The target was a LuxR C-terminal-related transcriptional regulator from Enterobacteriaceae.

Target sequence: HSETIYYIKRNKCNTNSSTITVLTNREVDILRYLVSVLSNKEIADKLLLSNKTVSAHKSNIYGKLGLHSIVELIDYAKLYELI

Starting minibinder: QNIPESVLRLAARNAKNGVLAAAEDGPLNEEDFAEVLIVPAESAMSSMGISPEAGPSYLSRLTAQLKKIFGSPKEAEAIKSDEEVDARVDAFLN

Computed backbone of the complex, before any changes:
């Protein structure tokens, strides 16, 4: 089986170039749980991960997308039709 | 094949942030540390367009290099800035 890679264009005005951000399937699954306002514990249970691993995923997703709040994450997910 | 410096550096900077986030609720043990390092390695591969099908061995080798760069969980939790991460990557490559 193959994993689907989502291509998500960076949503910031950029004078140099468009950067395509690639989220893994795992990252997209976690993003969707985050925008559904699941806690780290709830996400960990659903994905059979430790809470600490979920925390690392959250940090990575926010850093990768250049976002700093759940409101921004929800707006991003709506803009790119991930929800 | 060798892991490009750009992939290693991105993965290392991701790893610093992941370790700090994972340690917010208390120190990492060895098992948590090993698992947490896989996250930034996989994410860096994705960001650089490296397919998960390029191989488990690529992910495994990248994760092993991160572990060498970061050392023990205690040492990793002490790294607070990208500048410290970059210095460790530079030392690892030299």
């Amino acid at each position: 089986h193959s994993e689907t890679i989502y291509y998500i264009k960076r949503n910031k005005c950029n004078t140099n170039s468009s950067t395509i951000t690639v989220l893994t399937n795992r990252e997209v699954d976690i993003l969707r749980y985050l925008v559904s306002v699941l806690s780290n514990k709830e996400i960990a249970d659903k994905l059979l991960l430790s809470n600490k691993t979920v925390s690392a995923h959250k940090s990575n997703i926010y850093g990768k997308l250049g976002l700093h709040s759940i409101v921004e994450l929800i707006d991003y997910a709506k803009l790119y039709e991930l929800i | 094949q060798n892991i490009p410096e750009s992939v290693l550096r991105l993965a290392a900077r991701n790893a610093k942030n992941g370790v700090l986030a994972a340690a917010e609720d208390g120190p990492l043990n060895e098992e948590d540390f090993a698992e947490v390092l896989i996250v930034p390695a996989e994410s860096a591969m994705s960001s650089m367009g490296i397919s998960p099908e390029a191989g488990p061995s690529y992910l495994s080798r990248l994760t092993a290099q991160l572990k060498k760069i970061f050392g023990s969980p205690k040492e990793a939790e002490a790294i607070k800035s990208d500048e410290e991460v970059d210095a460790r990557v530079d030392a690892f490559l030299n």

All structures and effects on binding described here were predicted by computation, and none was measured.

The first design carried S46G, in helix 2 of the binder, and the predicted effect on binding was favorable. S46 had formed a hydrogen bond to the backbone of target V22, whereas glycine only grazed target T24. Binder N17 also lost its backbone hydrogen bond to target S59. In exchange, binder E35 gained hydrogen bonds to the side chain and backbone of target S50, and the backbone of binder S43 bonded to target K64. Removing the side chain may have let helix 2 settle into a better position. S46G became the working design.

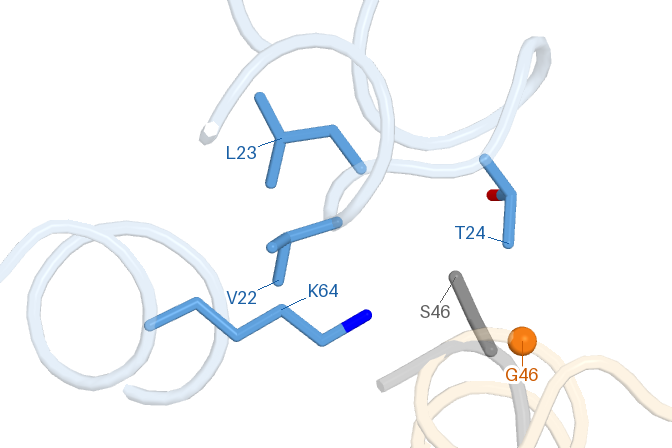
S46G is shown with the old side chain in gray, the new residue in orange and target V22, L23, T24 and K64 in blue. The close-ups each come from a single predicted structure, whose polar contacts are dashed; the text counts only contacts that most of the models share.

In terms of predicted binding, the S60E variant was improved. Position 60 lay in binder helix 3, and neither serine nor glutamate kept up any contact with the target, so the contacts did not explain the gain. S60E joined S46G in the working design.

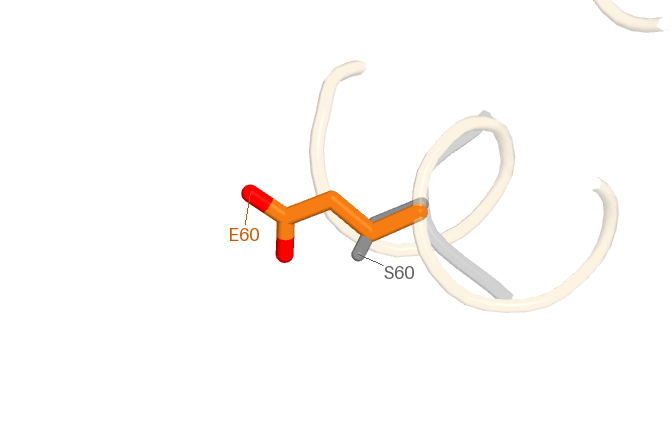
S60E is shown with no target residue near enough to be drawn.

The P40M variant, altered in helix 2, was predicted to lose a great deal of affinity. Proline had made no lasting contact, while methionine lay against target A56 and N60. Binder A21 and V36 gained contacts with target S55 and A56, respectively, and binder S43 gained a hydrogen bond to target E27. However, binder E35 lost its hold on target L49 and the S50 backbone, and V36 left target T53. The long side chain seemed to fit only by disturbing the earlier part of the helix, and the design was set aside.

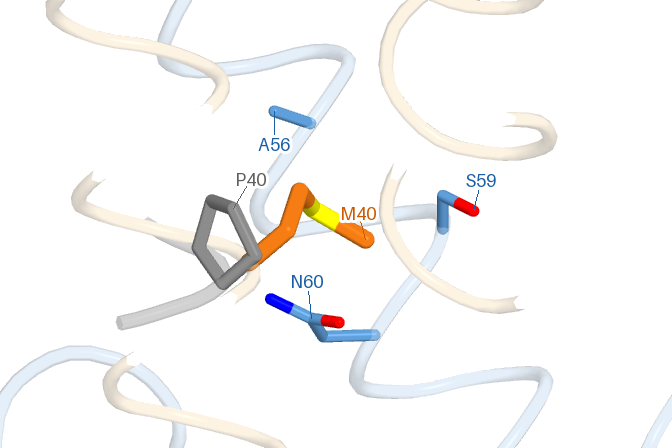
P40M is shown beside target A56, S59 and N60.

Carrying V39A/P40M, the modelled complex appeared more stable than that of the working design. Binder V39 had rested against target A56, H57 and N60. The smaller alanine kept only H57, and M40 took over A56 and N60. Binder V36 also reached target A56, and binder S43 and S47 gained hydrogen bonds to target E27 and K64, respectively, this time without losses at E35.

Because P40M alone had fared badly, V39A evidently made the methionine acceptable, probably because valine and methionine had competed for the same patch of target. V39A was not tried alone, so its independent value remained unknown. Both replacements entered the working design.

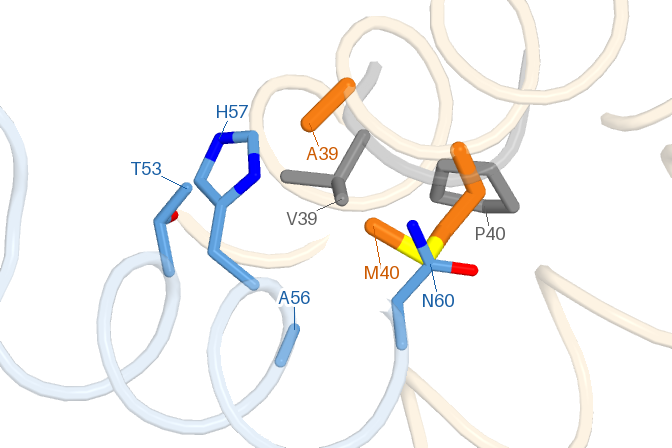
V39A/P40M is shown with target T53, A56, H57 and N60.

Put simply, E35Y made the binder stick less tightly in the prediction. From helix 2, E35 had lain against target L49 and T53 while hydrogen bonding to T53 and to the side chain and backbone of target S50. A carboxylate suits such a cluster of hydroxyl and backbone donors. Tyrosine merely brushed T53, and binder V36 lost its contact there too. A new hydrogen bond from binder D32 to target S50 apparently did not compensate, and E35 was retained.

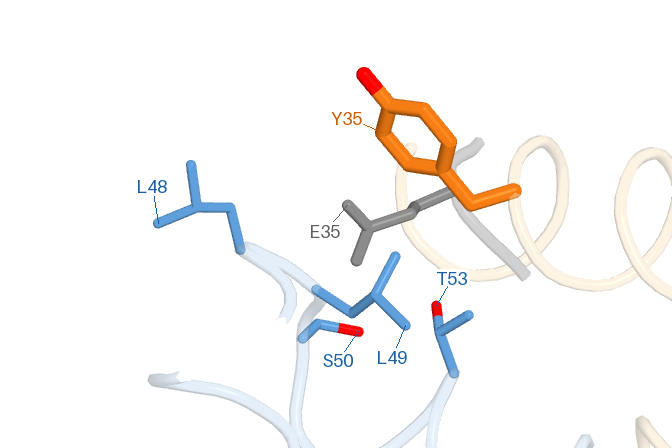
E35Y is shown near target L48, L49, S50 and T53.

With A23L/D25E included, the binder was expected to track the working design closely. In helix 1, leucine gave up the faint contact that A23 had made with target K52. In the following loop, D25 had also just reached K52, but the longer glutamate hydrogen bonded to target N40 and lay along N51, K52 and S55. Backbone hydrogen bonding to K52 passed from binder A22 and G26 to P27, binder D32 formed a salt bridge with that lysine, and the backbone of binder A21 bonded to target S55. The rearrangement looked like an even trade, and neither replacement was kept.

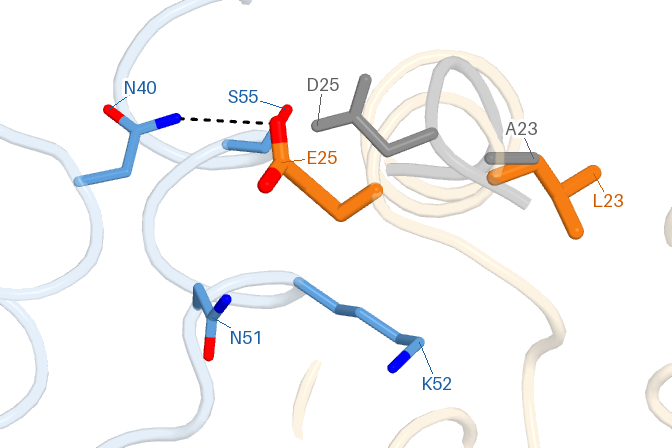
A23L/D25E is shown with target N40, N51, K52 and S55.

E35S was evaluated next, and its computed effect on binding was unfavorable. Serine can form hydrogen bonds, but it was probably too short to reach the partners of the glutamate, and only a slight touch on target T53 remained. Again binder D32 bonded to target S50 and binder V36 slipped off T53. The working design did not change.

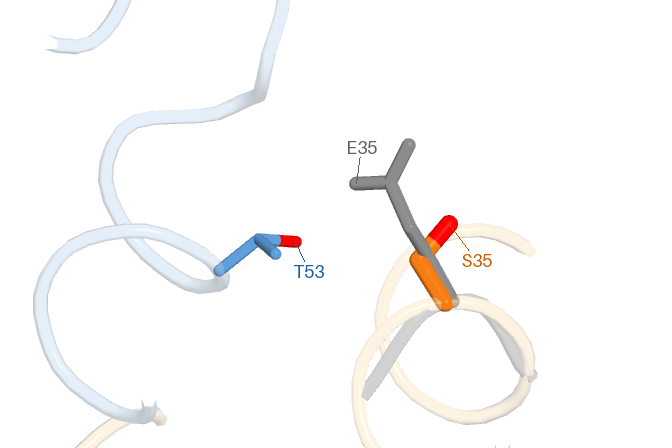
E35S is shown beside target T53, with the old binder laid onto the new pose.

Predicted binding of the D25L/E35D variant was impaired. Leucine in the loop leaned on target N51 and K52, while aspartate kept only a marginal contact with target T53. The backbones of binder A21 and P27 bonded to target S55 and K52, respectively, and binder D32 to target S50, but binder A22 lost its backbone bond to K52. The two replacements could not be judged separately, although the lost E35 contacts suggested that a negative charge on a shorter side chain was not enough. Both were dropped.

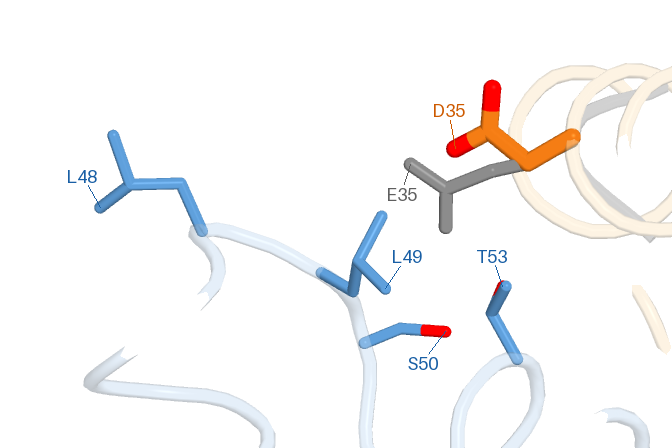
E35D is shown near target L48, L49, S50 and T53.

The M40Q variant lost much of its predicted affinity. Glutamine hydrogen bonded to target N60 but did not reproduce the close fit of methionine against A56 and N60. Binder A21 and S43 gained contacts with target S55 and N60, respectively. Since the two side chains are similar in length, the likely fault was polarity: an amide is costly to remove from water and is a poor partner for the methyl group of A56. M40 stayed.

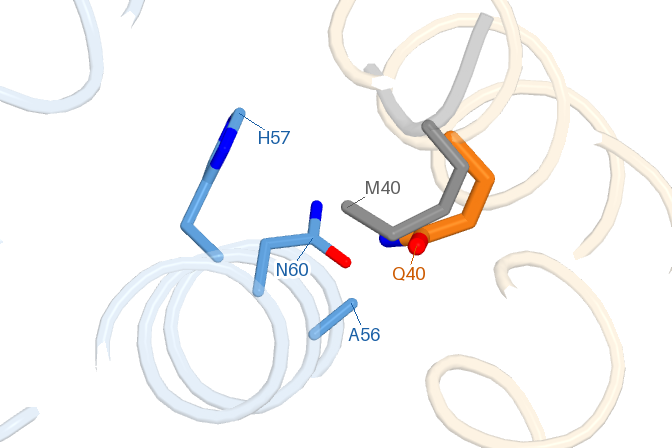
M40Q is shown with target A56, H57 and N60.

With G18A/G46A, the predicted complex appeared less stable than that of the working design. Each replacement added a methyl group close to the target. In helix 1, A18 pressed on target A56, which glycine had only skimmed. In helix 2, A46 kept light contacts with target V22, T24 and K64 but lost T21. Binder D32 bonded to target S50, while binder E35, V36 and A39 drew away from target L49, T53 and H57, respectively. One or both methyl groups may have propped the surfaces apart, and both glycines were kept.

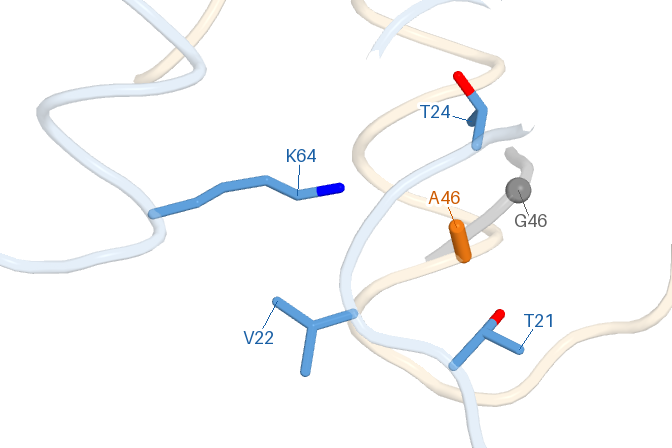
G46A is shown near target T21, V22, T24 and K64.

In short, A21F was predicted to make the binder hold the target far less tightly. A21, in helix 1, had sat just within reach of target S55, A56 and S59. Phenylalanine made fuller contact with both serines, and binder S43 met target N60. No loss of contacts elsewhere explained so large a decline, but a bulky ring may have crowded these small polar residues or screened their hydroxyl groups from water. The replacement was discarded.

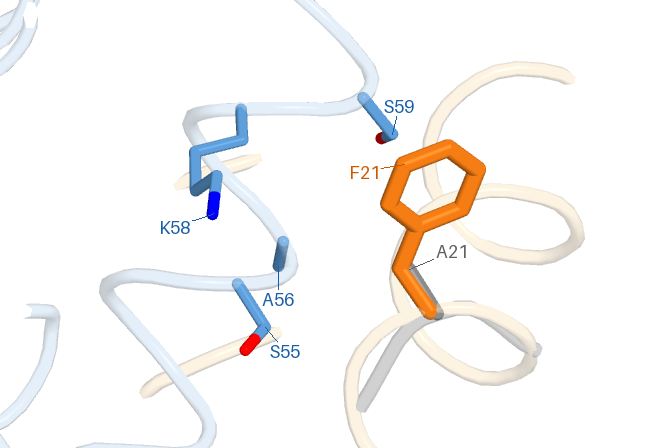
A21F is shown beside target S55, A56, K58 and S59.

With A39Y in place, the binder was expected to bind about as well as the working design. Alanine had contacted only target H57, whereas tyrosine also reached target R26, L49 and T53. Position 39 therefore did not have to be small. Unlike the original valine, tyrosine stayed off target A56 and N60, which may explain why it could coexist with M40. The extra contacts brought no clear advantage, and A39 remained.

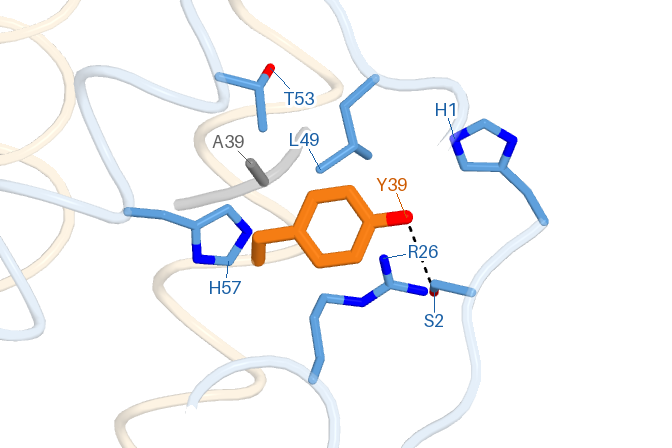
A39Y is shown with target H1, S2, R26, L49, T53 and H57.

When V36I/M40A was assessed, the prediction for binding was strongly unfavorable. Both positions lay in helix 2. Isoleucine kept the contact of V36 with target A56 but lost T53, and alanine at position 40 left A56 and scarcely reached target N60. Binder E35 lost target L49 and its hydrogen bonds to S50, although binder D32 bonded to S50 and binder S43 met N60. Emptying the methionine site and enlarging the neighbor of E35 could each have contributed, and neither replacement was carried forward.

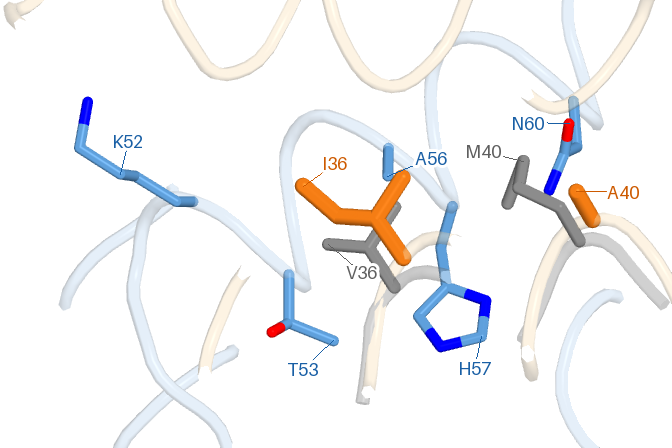
V36I/M40A is shown with target K52, T53, A56, H57 and N60.

As for the E35L variant, its computed binding was impaired. Leucine might have seemed a good partner for target L49, but it only grazed T53 and had no polar group to offer S50. The familiar shifts followed, with binder D32 bonding to target S50 and binder V36 leaving T53. Hydrophobic bulk apparently could not stand in for the glutamate, which was retained.

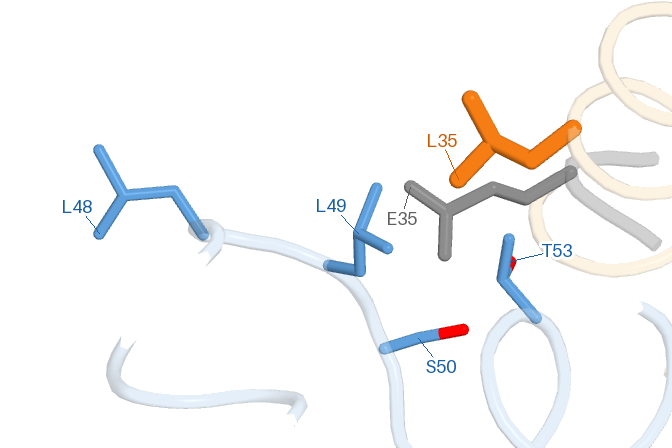
E35L is shown near target L48, L49, S50 and T53.

The A23I variant kept its predicted affinity. Like alanine, isoleucine at this helix 1 position made only glancing contact with target K52. Its added nonpolar surface seemed to find nothing to cover, and the replacement was not adopted.

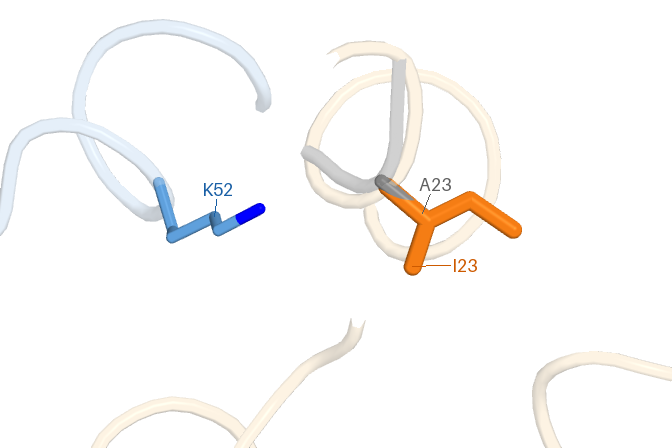
A23I is shown beside target K52.

Carrying A23E, the modelled complex appeared about as stable as that of the working design. Glutamate could in principle have paired with target K52, but it remained at the fringe of that residue and formed no salt bridge. Position 23 seemed to contribute little whether nonpolar or charged, and alanine was left in place.

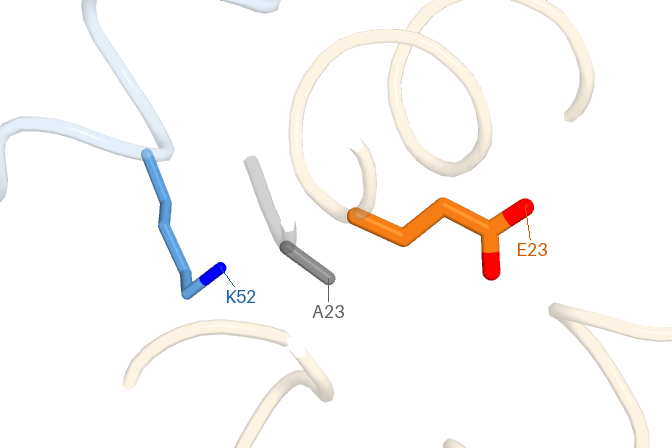
A23E is shown next to target K52.

Put plainly, E35K/V36T was predicted to loosen the binder's grip greatly. No reliable binding arrangement emerged, so the new contacts could not be described. Lysine reversed the charge of the residue that had bonded to target S50 and T53, and threonine introduced a hydroxyl where valine had rested on target T53 and A56. Either might have been damaging, and both were rejected.

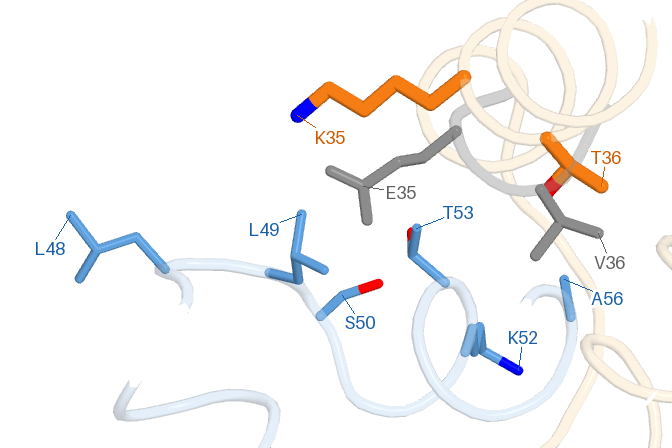
E35K/V36T is shown with target L48, L49, S50, K52, T53 and A56.

With G18A alone, the binder was expected to bind less well than the working design. Alanine again pressed on target A56, which glycine had hardly touched, and this time binder M40 lost its contact with that residue. The new methyl group seemed to displace a more useful interaction. G18A was thus unfavorable even without G46A, and glycine stayed.

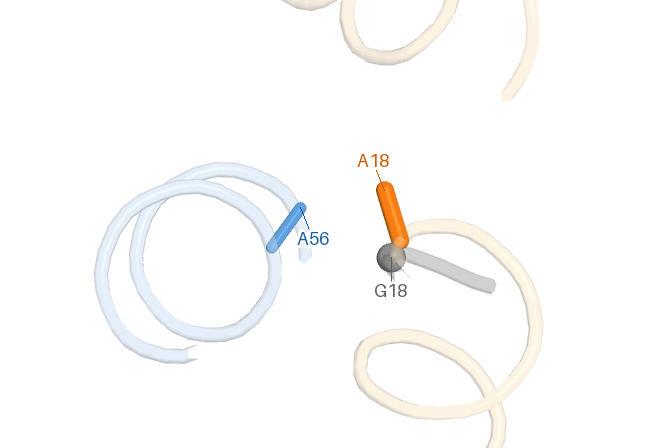
G18A is shown beside target A56.

M40F was evaluated for its effect on binding, and the prediction was strongly unfavorable. Methionine had fitted against target A56 and N60, but the phenylalanine variant could not be placed on the target with confidence, leaving no contacts to compare. A rigid ring was plausibly unable to follow the contour that a flexible, unbranched chain had occupied. M40 was retained.

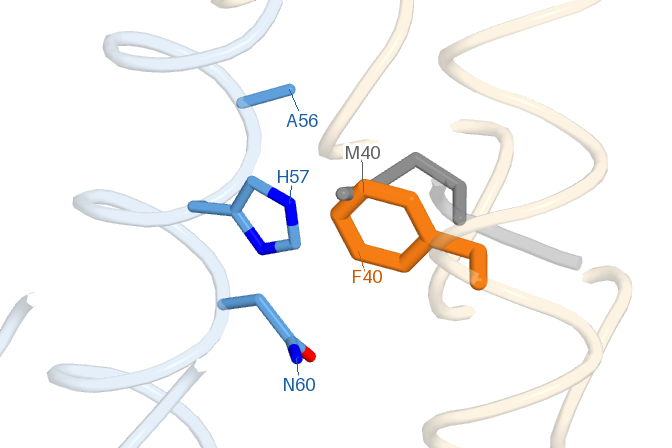
M40F is shown with target A56, H57 and N60.

The best design overall was therefore V39A/P40M/S46G/S60E. It was predicted to bind far better than the starting minibinder, and its interface was modelled with confidence.

Final sequence: QNIPESVLRLAARNAKNGVLAAAEDGPLNEEDFAEVLIAMAESAMGSMGISPEAGPSYLERLTAQLKKIFGSPKEAEAIKSDEEVDARVDAFLN

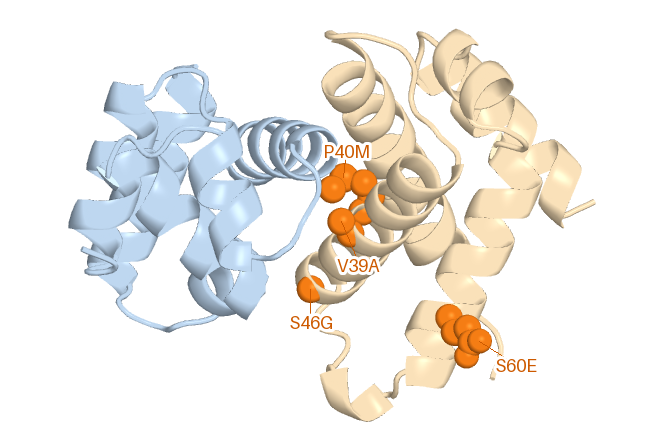
The whole final complex is shown with the target in pale blue, the binder in pale orange and the side chains that differ from the start as orange spheres.

Taken together, the predictions favored a binder whose helix 2 laid a nonpolar center between polar anchors. At one end, position 35 needed the reach and hydrogen bonding of glutamate to engage target L49, S50 and T53, and every design that replaced it did worse. At the other end, binder S43 bonded to target E27, N60 and K64, with binder S47 also bonding to K64. In the center, binder V36 covered target T53 and A56, and flexible, nonpolar M40 covered A56 and N60. That methionine worked when position 39 met target H57 without competing for the same patch, as alanine and tyrosine did. Outside this helix, binder A22, G26 and L28 held target K52.

The predictions also favored glycine at binder positions 18 and 46, alanine over phenylalanine at 21 and, for no reason visible in the contacts, glutamate at 60, while position 23 was tolerant. They argued against glutamine or phenylalanine at 40, valine at 39 beside M40, and added bulk where helix 1 approached target S55, A56 and S59, even when that bulk created new contacts.